# Editing a minibinder against a carboxypeptidase regulatory-like domain

This site asks a binder to cover exposed hydrophobic side chains while accommodating the acidic groups, serines and loop backbone among them. It belongs to a carboxypeptidase regulatory-like domain-containing protein from Rubinisphaera brasiliensis, and the binder is a helical minibinder of 76 residues. Nothing here is measured: the structures are predicted, and every binding outcome is inferred from them.

Target sequence: MRVSIAAVLTAFSLFLTGCGGGGDTPDLGKVYGKVTIDGNPAASVLVTYTPAAGGRQSIGETGPDGSYQLVYSSDNMGAIIGEHNVTISSIVELDPESADTMNPGSSVPKEYLDVTKTVTVDAGSNEIDLTYP

Starting binder: SEETIKSIISIGYNIKQAFKKNGNLSPEQKDKLRDAFPKMIQMRQNFKSKKEKKLIKEFFKYYKFIRKLYKKYFLQ

Each trial edits the parent sequence, meaning the best design so far. Target residues are introduced as such, and all others are the binder's.

## F37Y and R44V

With F37Y and R44V in place, the target is predicted to be engaged better than by the parent sequence. On helix 2, Y37 keeps the ring against target L46, trades target I91 for I59, and adds a hydrogen bond to target E61. V44 gives up arginine's hydrogen bond to the backbone of target S90 but still meets target V92 and P104, nonpolar partners that suit valine. Either edit could be responsible, and both carry forward.

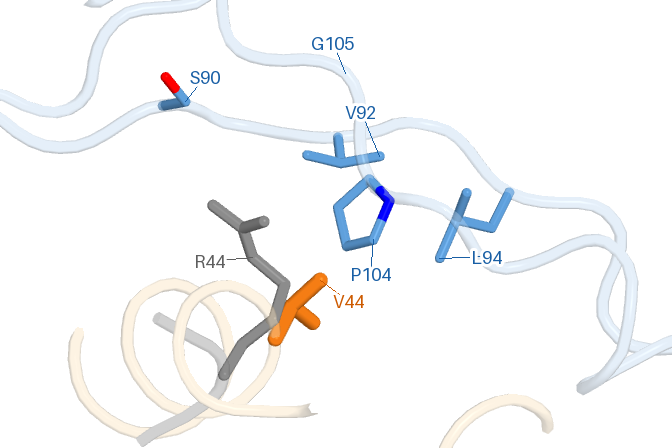
R44V beside target S90, V92 and P104, with the old side chain gray, the new one orange and target residues blue. Dashes in these pictures mark polar contacts in a single prediction; some don't hold up in repeat predictions, and the text doesn't count them.

## K64L and Y70H

The K64L and Y70H variant's modelled grip is far looser than before. On helix 3, K64 has no lasting contact, and leucine only grazes target L94. Y70 rests on target I59, whereas the smaller, more polar histidine just brushes target I59 and E61. Lost hydrophobic cover is the likelier cause, and neither edit is kept.

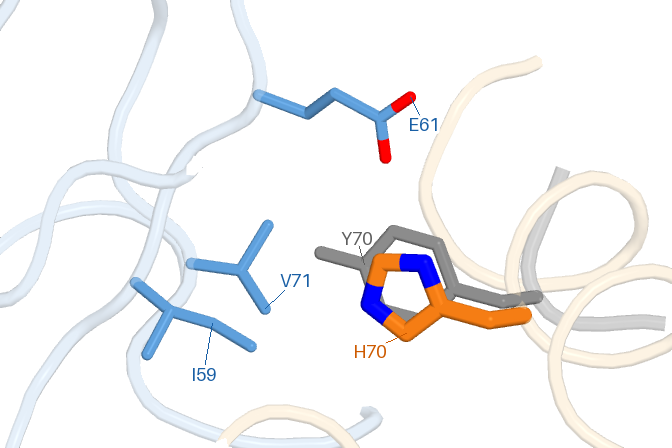
Y70H with target I59, E61 and V71.

## P27V and Y37L

Under P27V and Y37L, predicted binding is essentially unaffected. V27, on helix 2, replaces a backbone hydrogen bond to target S74 with packing against target D75. L37 loses the bond to target E61 and scarcely reaches target L46, while F60 gains target T101. The tyrosine's contacts thus seem dispensable or offset here. The parent sequence stays.

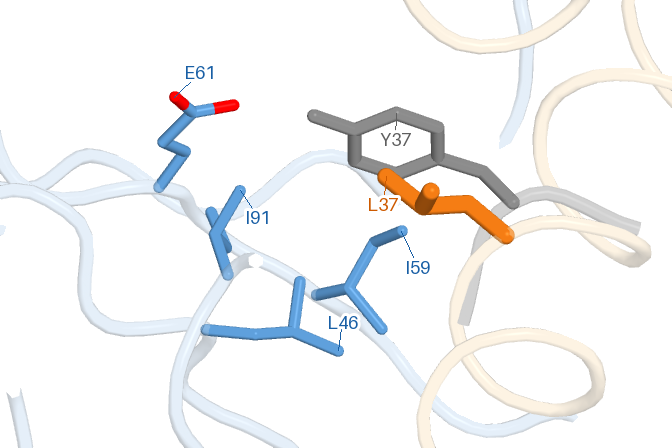
Y37L among target L46, I59, E61 and I91.

## S7E and Q45P

The computed verdict on S7E and Q45P is improved binding. Position 7, on helix 1, has no stable contact either way, and P45 drops glutamine's faint contacts with target S89, S90 and L113. Elsewhere, Q42 now meets target L46 and Y63 meets target L94. Proline may adjust the end of helix 2, but the edited residues' own contacts don't explain the gain. Both edits carry forward.

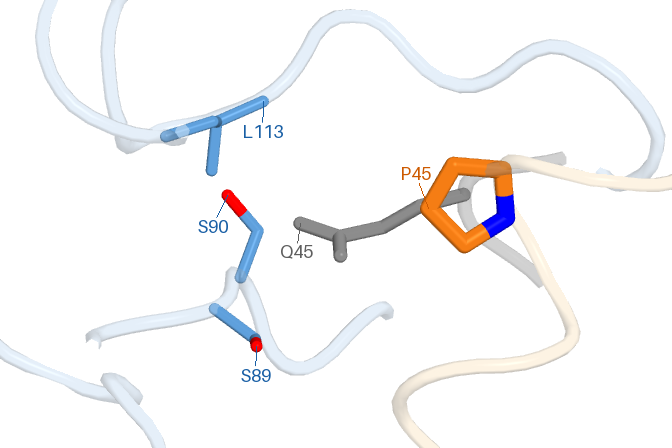
Q45P near target S89, S90 and L113.

## I11S and P27S

For the I11S and P27S variant, we'd expect binding on par with the parent sequence's. Position 11 lies off the interface, and S27 preserves the backbone hydrogen bond to target S74. K71 gains a salt bridge to target E93 while Y37 leaves target I59. Neither edit is kept.

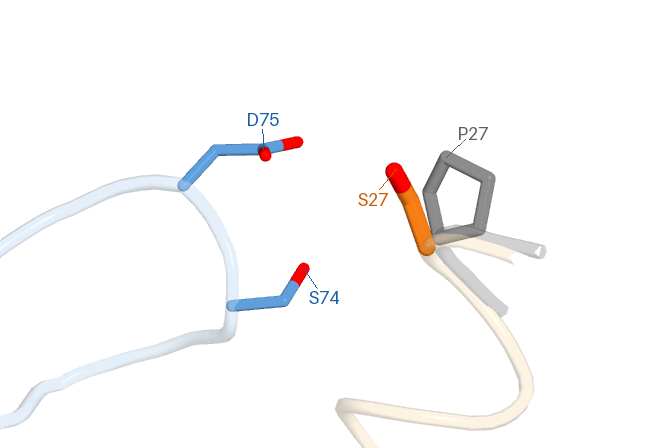
P27S beside target S74 and D75.

## I9V and R34I

Computed against the parent sequence, I9V and R34I come out flat for binding. Position 9 has no persistent contact. On helix 2, R34 hydrogen-bonds to the backbone of target Q57 and V71 but sits near the like-charged target R56. Isoleucine sheds both the bonds and the repulsion, which may cancel, and lies against target I59, V71 and S73. The parent sequence stands.

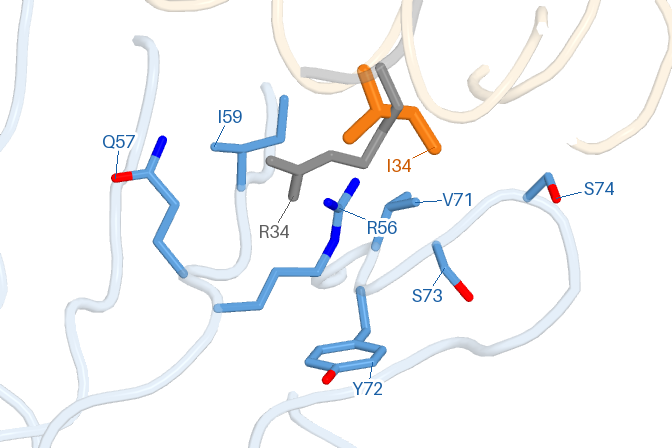
R34I with target R56, Q57, I59, V71 and S73.

## P27S and P38A

With P27S and P38A in place, the modelled target is engaged better than by the parent sequence. S27 retains the bond to target S74, and A38 sits on target I59 as proline does. K53 gains target M102 and F60 gains target P96, while R34 and Y37 lose packing. Replacing a mid-helix proline with helix-favoring alanine plausibly helps, since P27S gives no gain alongside I11S, though neither edit is tested alone. Both carry forward.

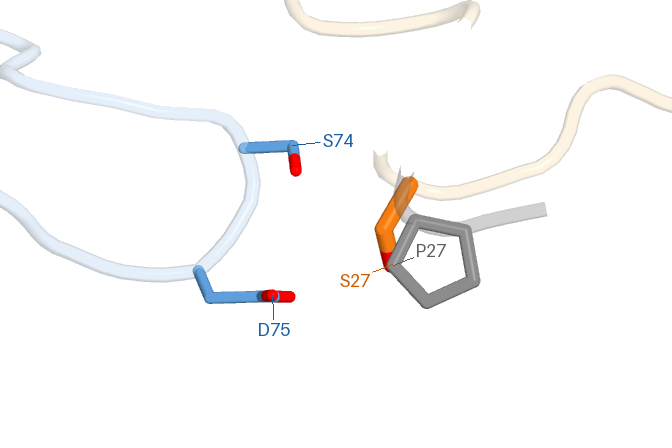
P27S next to target S74 and D75.

## I8L and R34I

The I8L and R34I variant's predicted grip is about as tight as before. Position 8 stays off the target. I34 again exchanges hydrogen bonds and an unfavorable charge for nonpolar contact, here with target I59 and S73, and K53 loses target M102. Both edits are dropped.

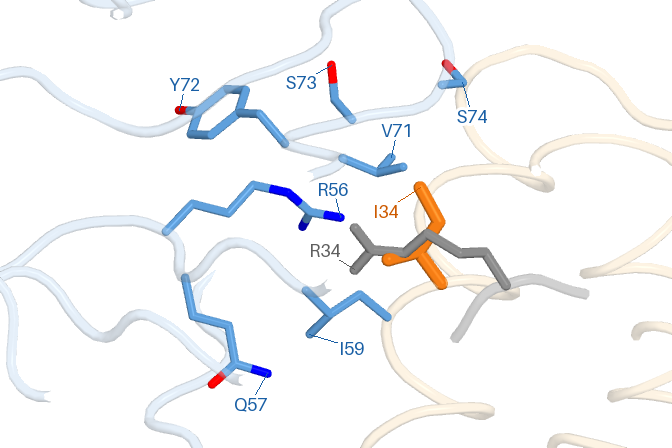
R34I near target R56, I59, Y72 and S73.

## K53I and R67E

Under K53I and R67E, computed binding is far worse. On helix 3, R67 forms salt bridges with target E61 and E93 and lies along target I91. Glutamate holds none of these contacts and is probably repelled by the acidic pair. I53 also has only a marginal hold on target M102, so it may share the blame. Neither edit is kept.

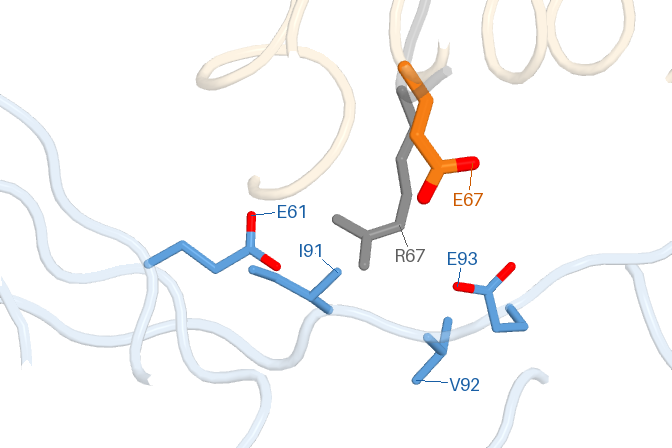
R67E with target E61, I91 and E93.

## R34A and Y37W

The predicted verdict on R34A and Y37W is reduced binding. A34 loses arginine's hydrogen bonds and, unlike isoleucine, hardly reaches target I59. W37 still bonds to target E61 but takes up contact with target I91 as R67 loses it. Too little bulk at 34 or too much at 37 could explain the loss. The parent sequence stays.

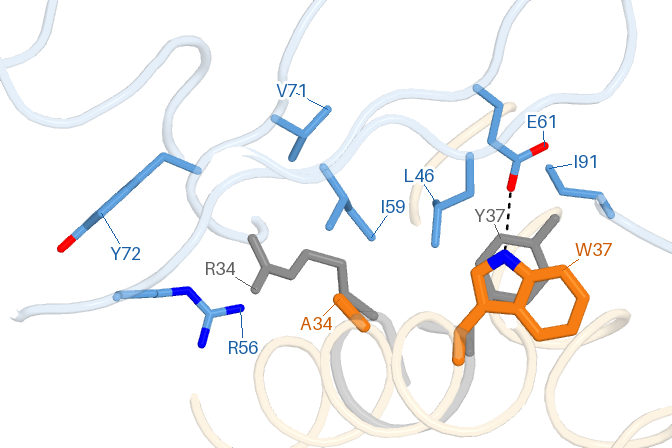
R34A and Y37W among target R56, I59, E61 and I91.

## I11S and R34I

For the I11S and R34I variant, we'd expect binding to roughly match the parent sequence's. S11 makes no lasting contact, and I34 leans on target I59 and S73, while F60 loses target P96. Hydrophobic bulk again appears able to stand in for arginine's hydrogen bonds. Neither edit carries forward.

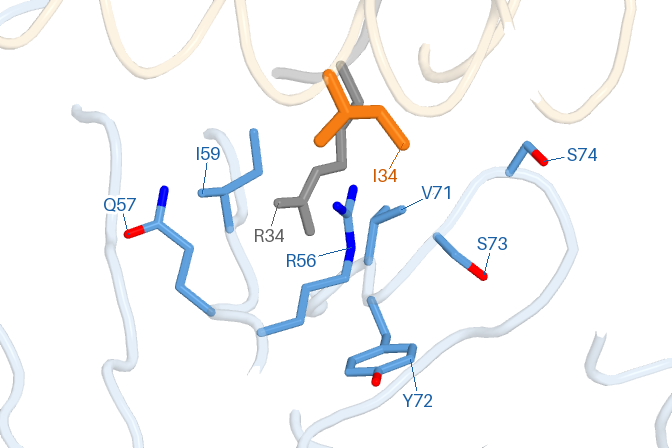
R34I beside target Q57, I59, V71 and S73.

## R67T and Y70F

Computed against the parent sequence, R67T and Y70F are strongly negative for binding. F70 still covers target I59, but the short T67 loses target E61, E93 and I91. Contacts also slip elsewhere, including S27 with target S74 and Y63's packing against target V92. This suggests that losing the arginine is costly even without a charge reversal. Both edits are dropped.

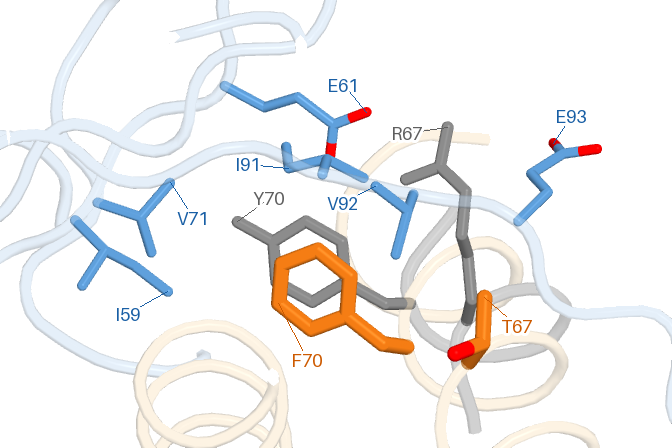
R67T and Y70F with target I59, E61, I91 and E93.

## S49L and Y63I

With S49L and Y63I in place, predicted engagement is far worse than the parent sequence's. In the loop before helix 3, L49 swaps a glancing contact with target M102 for target A99 and D100. On helix 3, Y63 both touches target V92 and hydrogen-bonds to its backbone, whereas isoleucine has no hydroxyl and meets target L94 instead. That lost anchor is the likelier cause. The parent sequence stands.

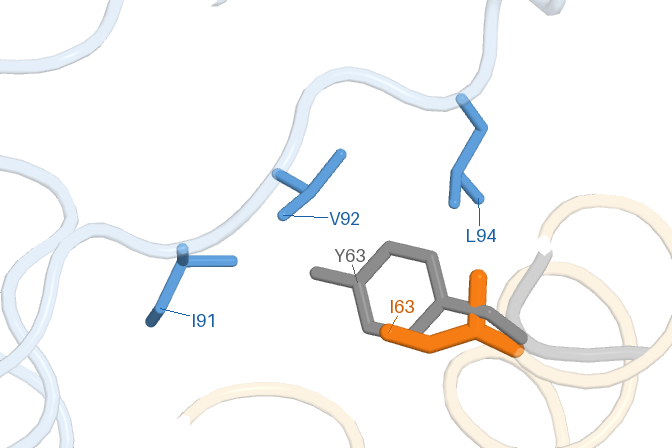
Y63I beside target I91, V92 and L94.

## R34D and I41M

The R34D and I41M variant's computed grip is far looser than before. Its placement on the target is too uncertain for new contacts to be read. Aspartate may be too short and polar to cover target I59, or methionine may disturb helix 2 where I41 fits against target L46 and I91. Neither edit is kept.

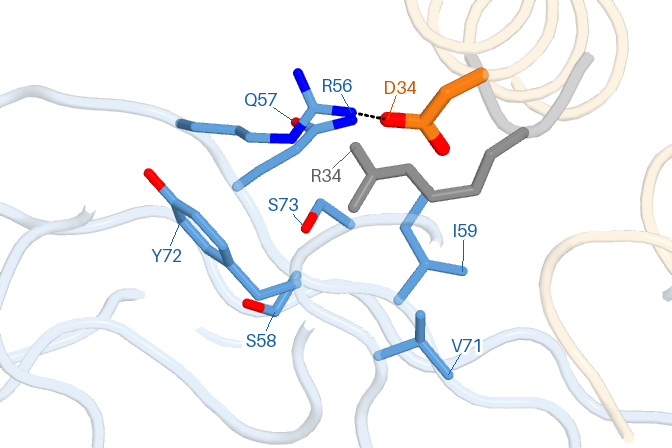
R34D with target R56, Q57, I59 and V71.

## K6T and S27P

Under K6T and S27P, modelled binding is about the same. Position 6 is away from the interface, and P27 keeps the bond to target S74, as befits an interaction made through the backbone. This supports P38A as the source of the earlier gain. The parent sequence keeps K6 and S27.

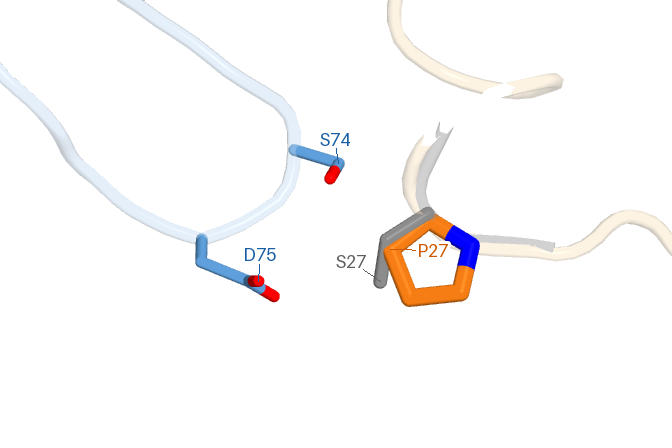
S27P near target S74 and D75, with the old binder laid onto the new pose.

## I41L and F74N

The computed verdict on I41L and F74N is greatly reduced binding. The binder adopts a different pose, with position 41 moving from target L46 and I91 to target I59 and V71. On helix 3, the small, polar N74 loses the ring's contacts with target V71 and S74. Either original side chain may help set the orientation, and both edits are dropped.

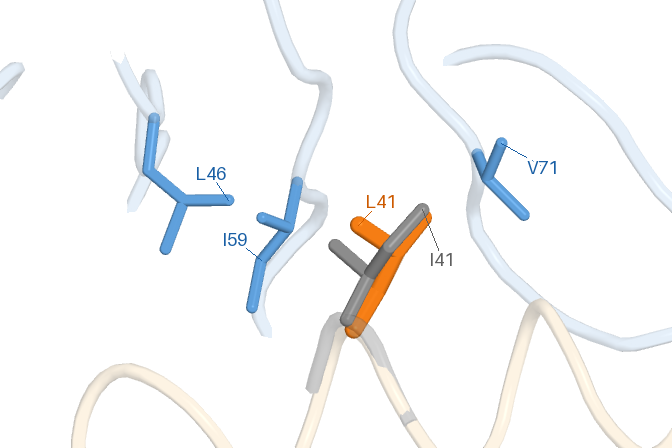
I41L with target L46, I59 and V71, the old binder overlaid on the new pose.

## Y37Q and L75Y

For the Y37Q and L75Y variant, we'd expect much weaker binding than the parent sequence's. Q37 loses the hydrogen bond to target E61, while Y75, in the terminal loop, gains one. Farther off, V44, K53 and F60 lose target P104, M102 and T101, respectively. Since the Y37L variant tolerates losing that bond, loosening along this target loop may matter more. Neither edit is kept.

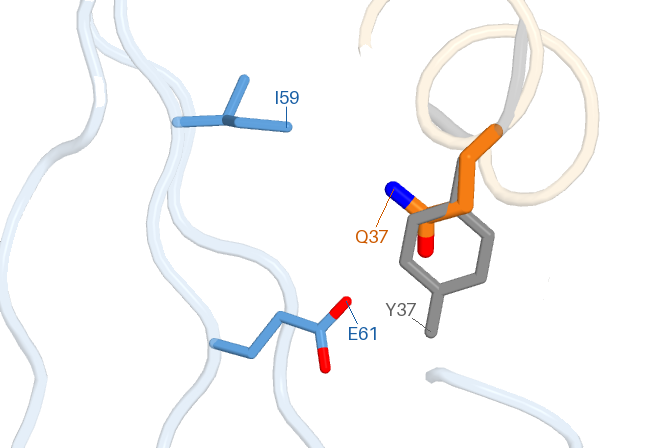
Y37Q beside target I59 and E61, the old binder overlaid on the new pose.

## F47L and K53R

Computed against the parent sequence, F47L and K53R are flat for binding. Loop position 47 only skims target M102 with either residue. R53 rests on the same methionine as lysine does, probably because both have long aliphatic stems. The parent sequence stays.

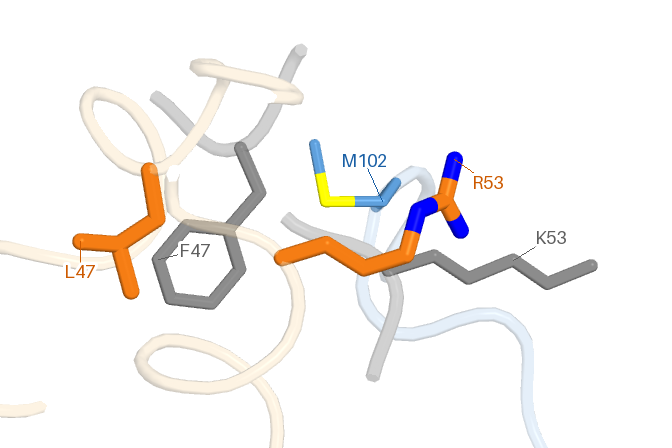
K53R and F47L beside target M102.

## F37Y, R44V, S7E, Q45P, P27S and P38A together

The best design combines these edits and is predicted to bind far better than the start, with a confidently modelled interface.

Final binder: SEETIKEIISIGYNIKQAFKKNGNLSSEQKDKLRDAYAKMIQMVPNFKSKKEKKLIKEFFKYYKFIRKLYKKYFLQ

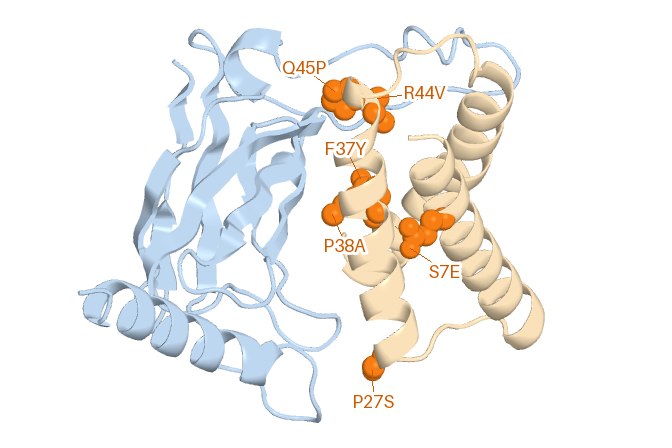
The final complex, with the target pale blue, the binder pale orange and side chains that differ from the start as orange spheres.

## What this target wants

The predictions favor an interface carried by helices 2 and 3, although paired edits leave each residue's role an inference. On helix 3, they favor a long, positive side chain at 67 for target E61 and E93, tyrosine at 63 for the backbone of target V92, and hydrophobic rings at 70 and 74 over target I59 and V71. F60 and a long side chain at 53 cover the target loop from L94 to P104.

On helix 2, they favor isoleucine at 41 against target L46 and I91, alanine over proline at 38, and either arginine or isoleucine at 34. Tyrosine or leucine serves at 37, while position 27 and the tested sites on helix 1 are permissive.

The changes to avoid, by these predictions, are a short or acidic residue at 34 or 67, loss of the tyrosine at 63, and smaller polar replacements for the rings at 37, 70 and 74.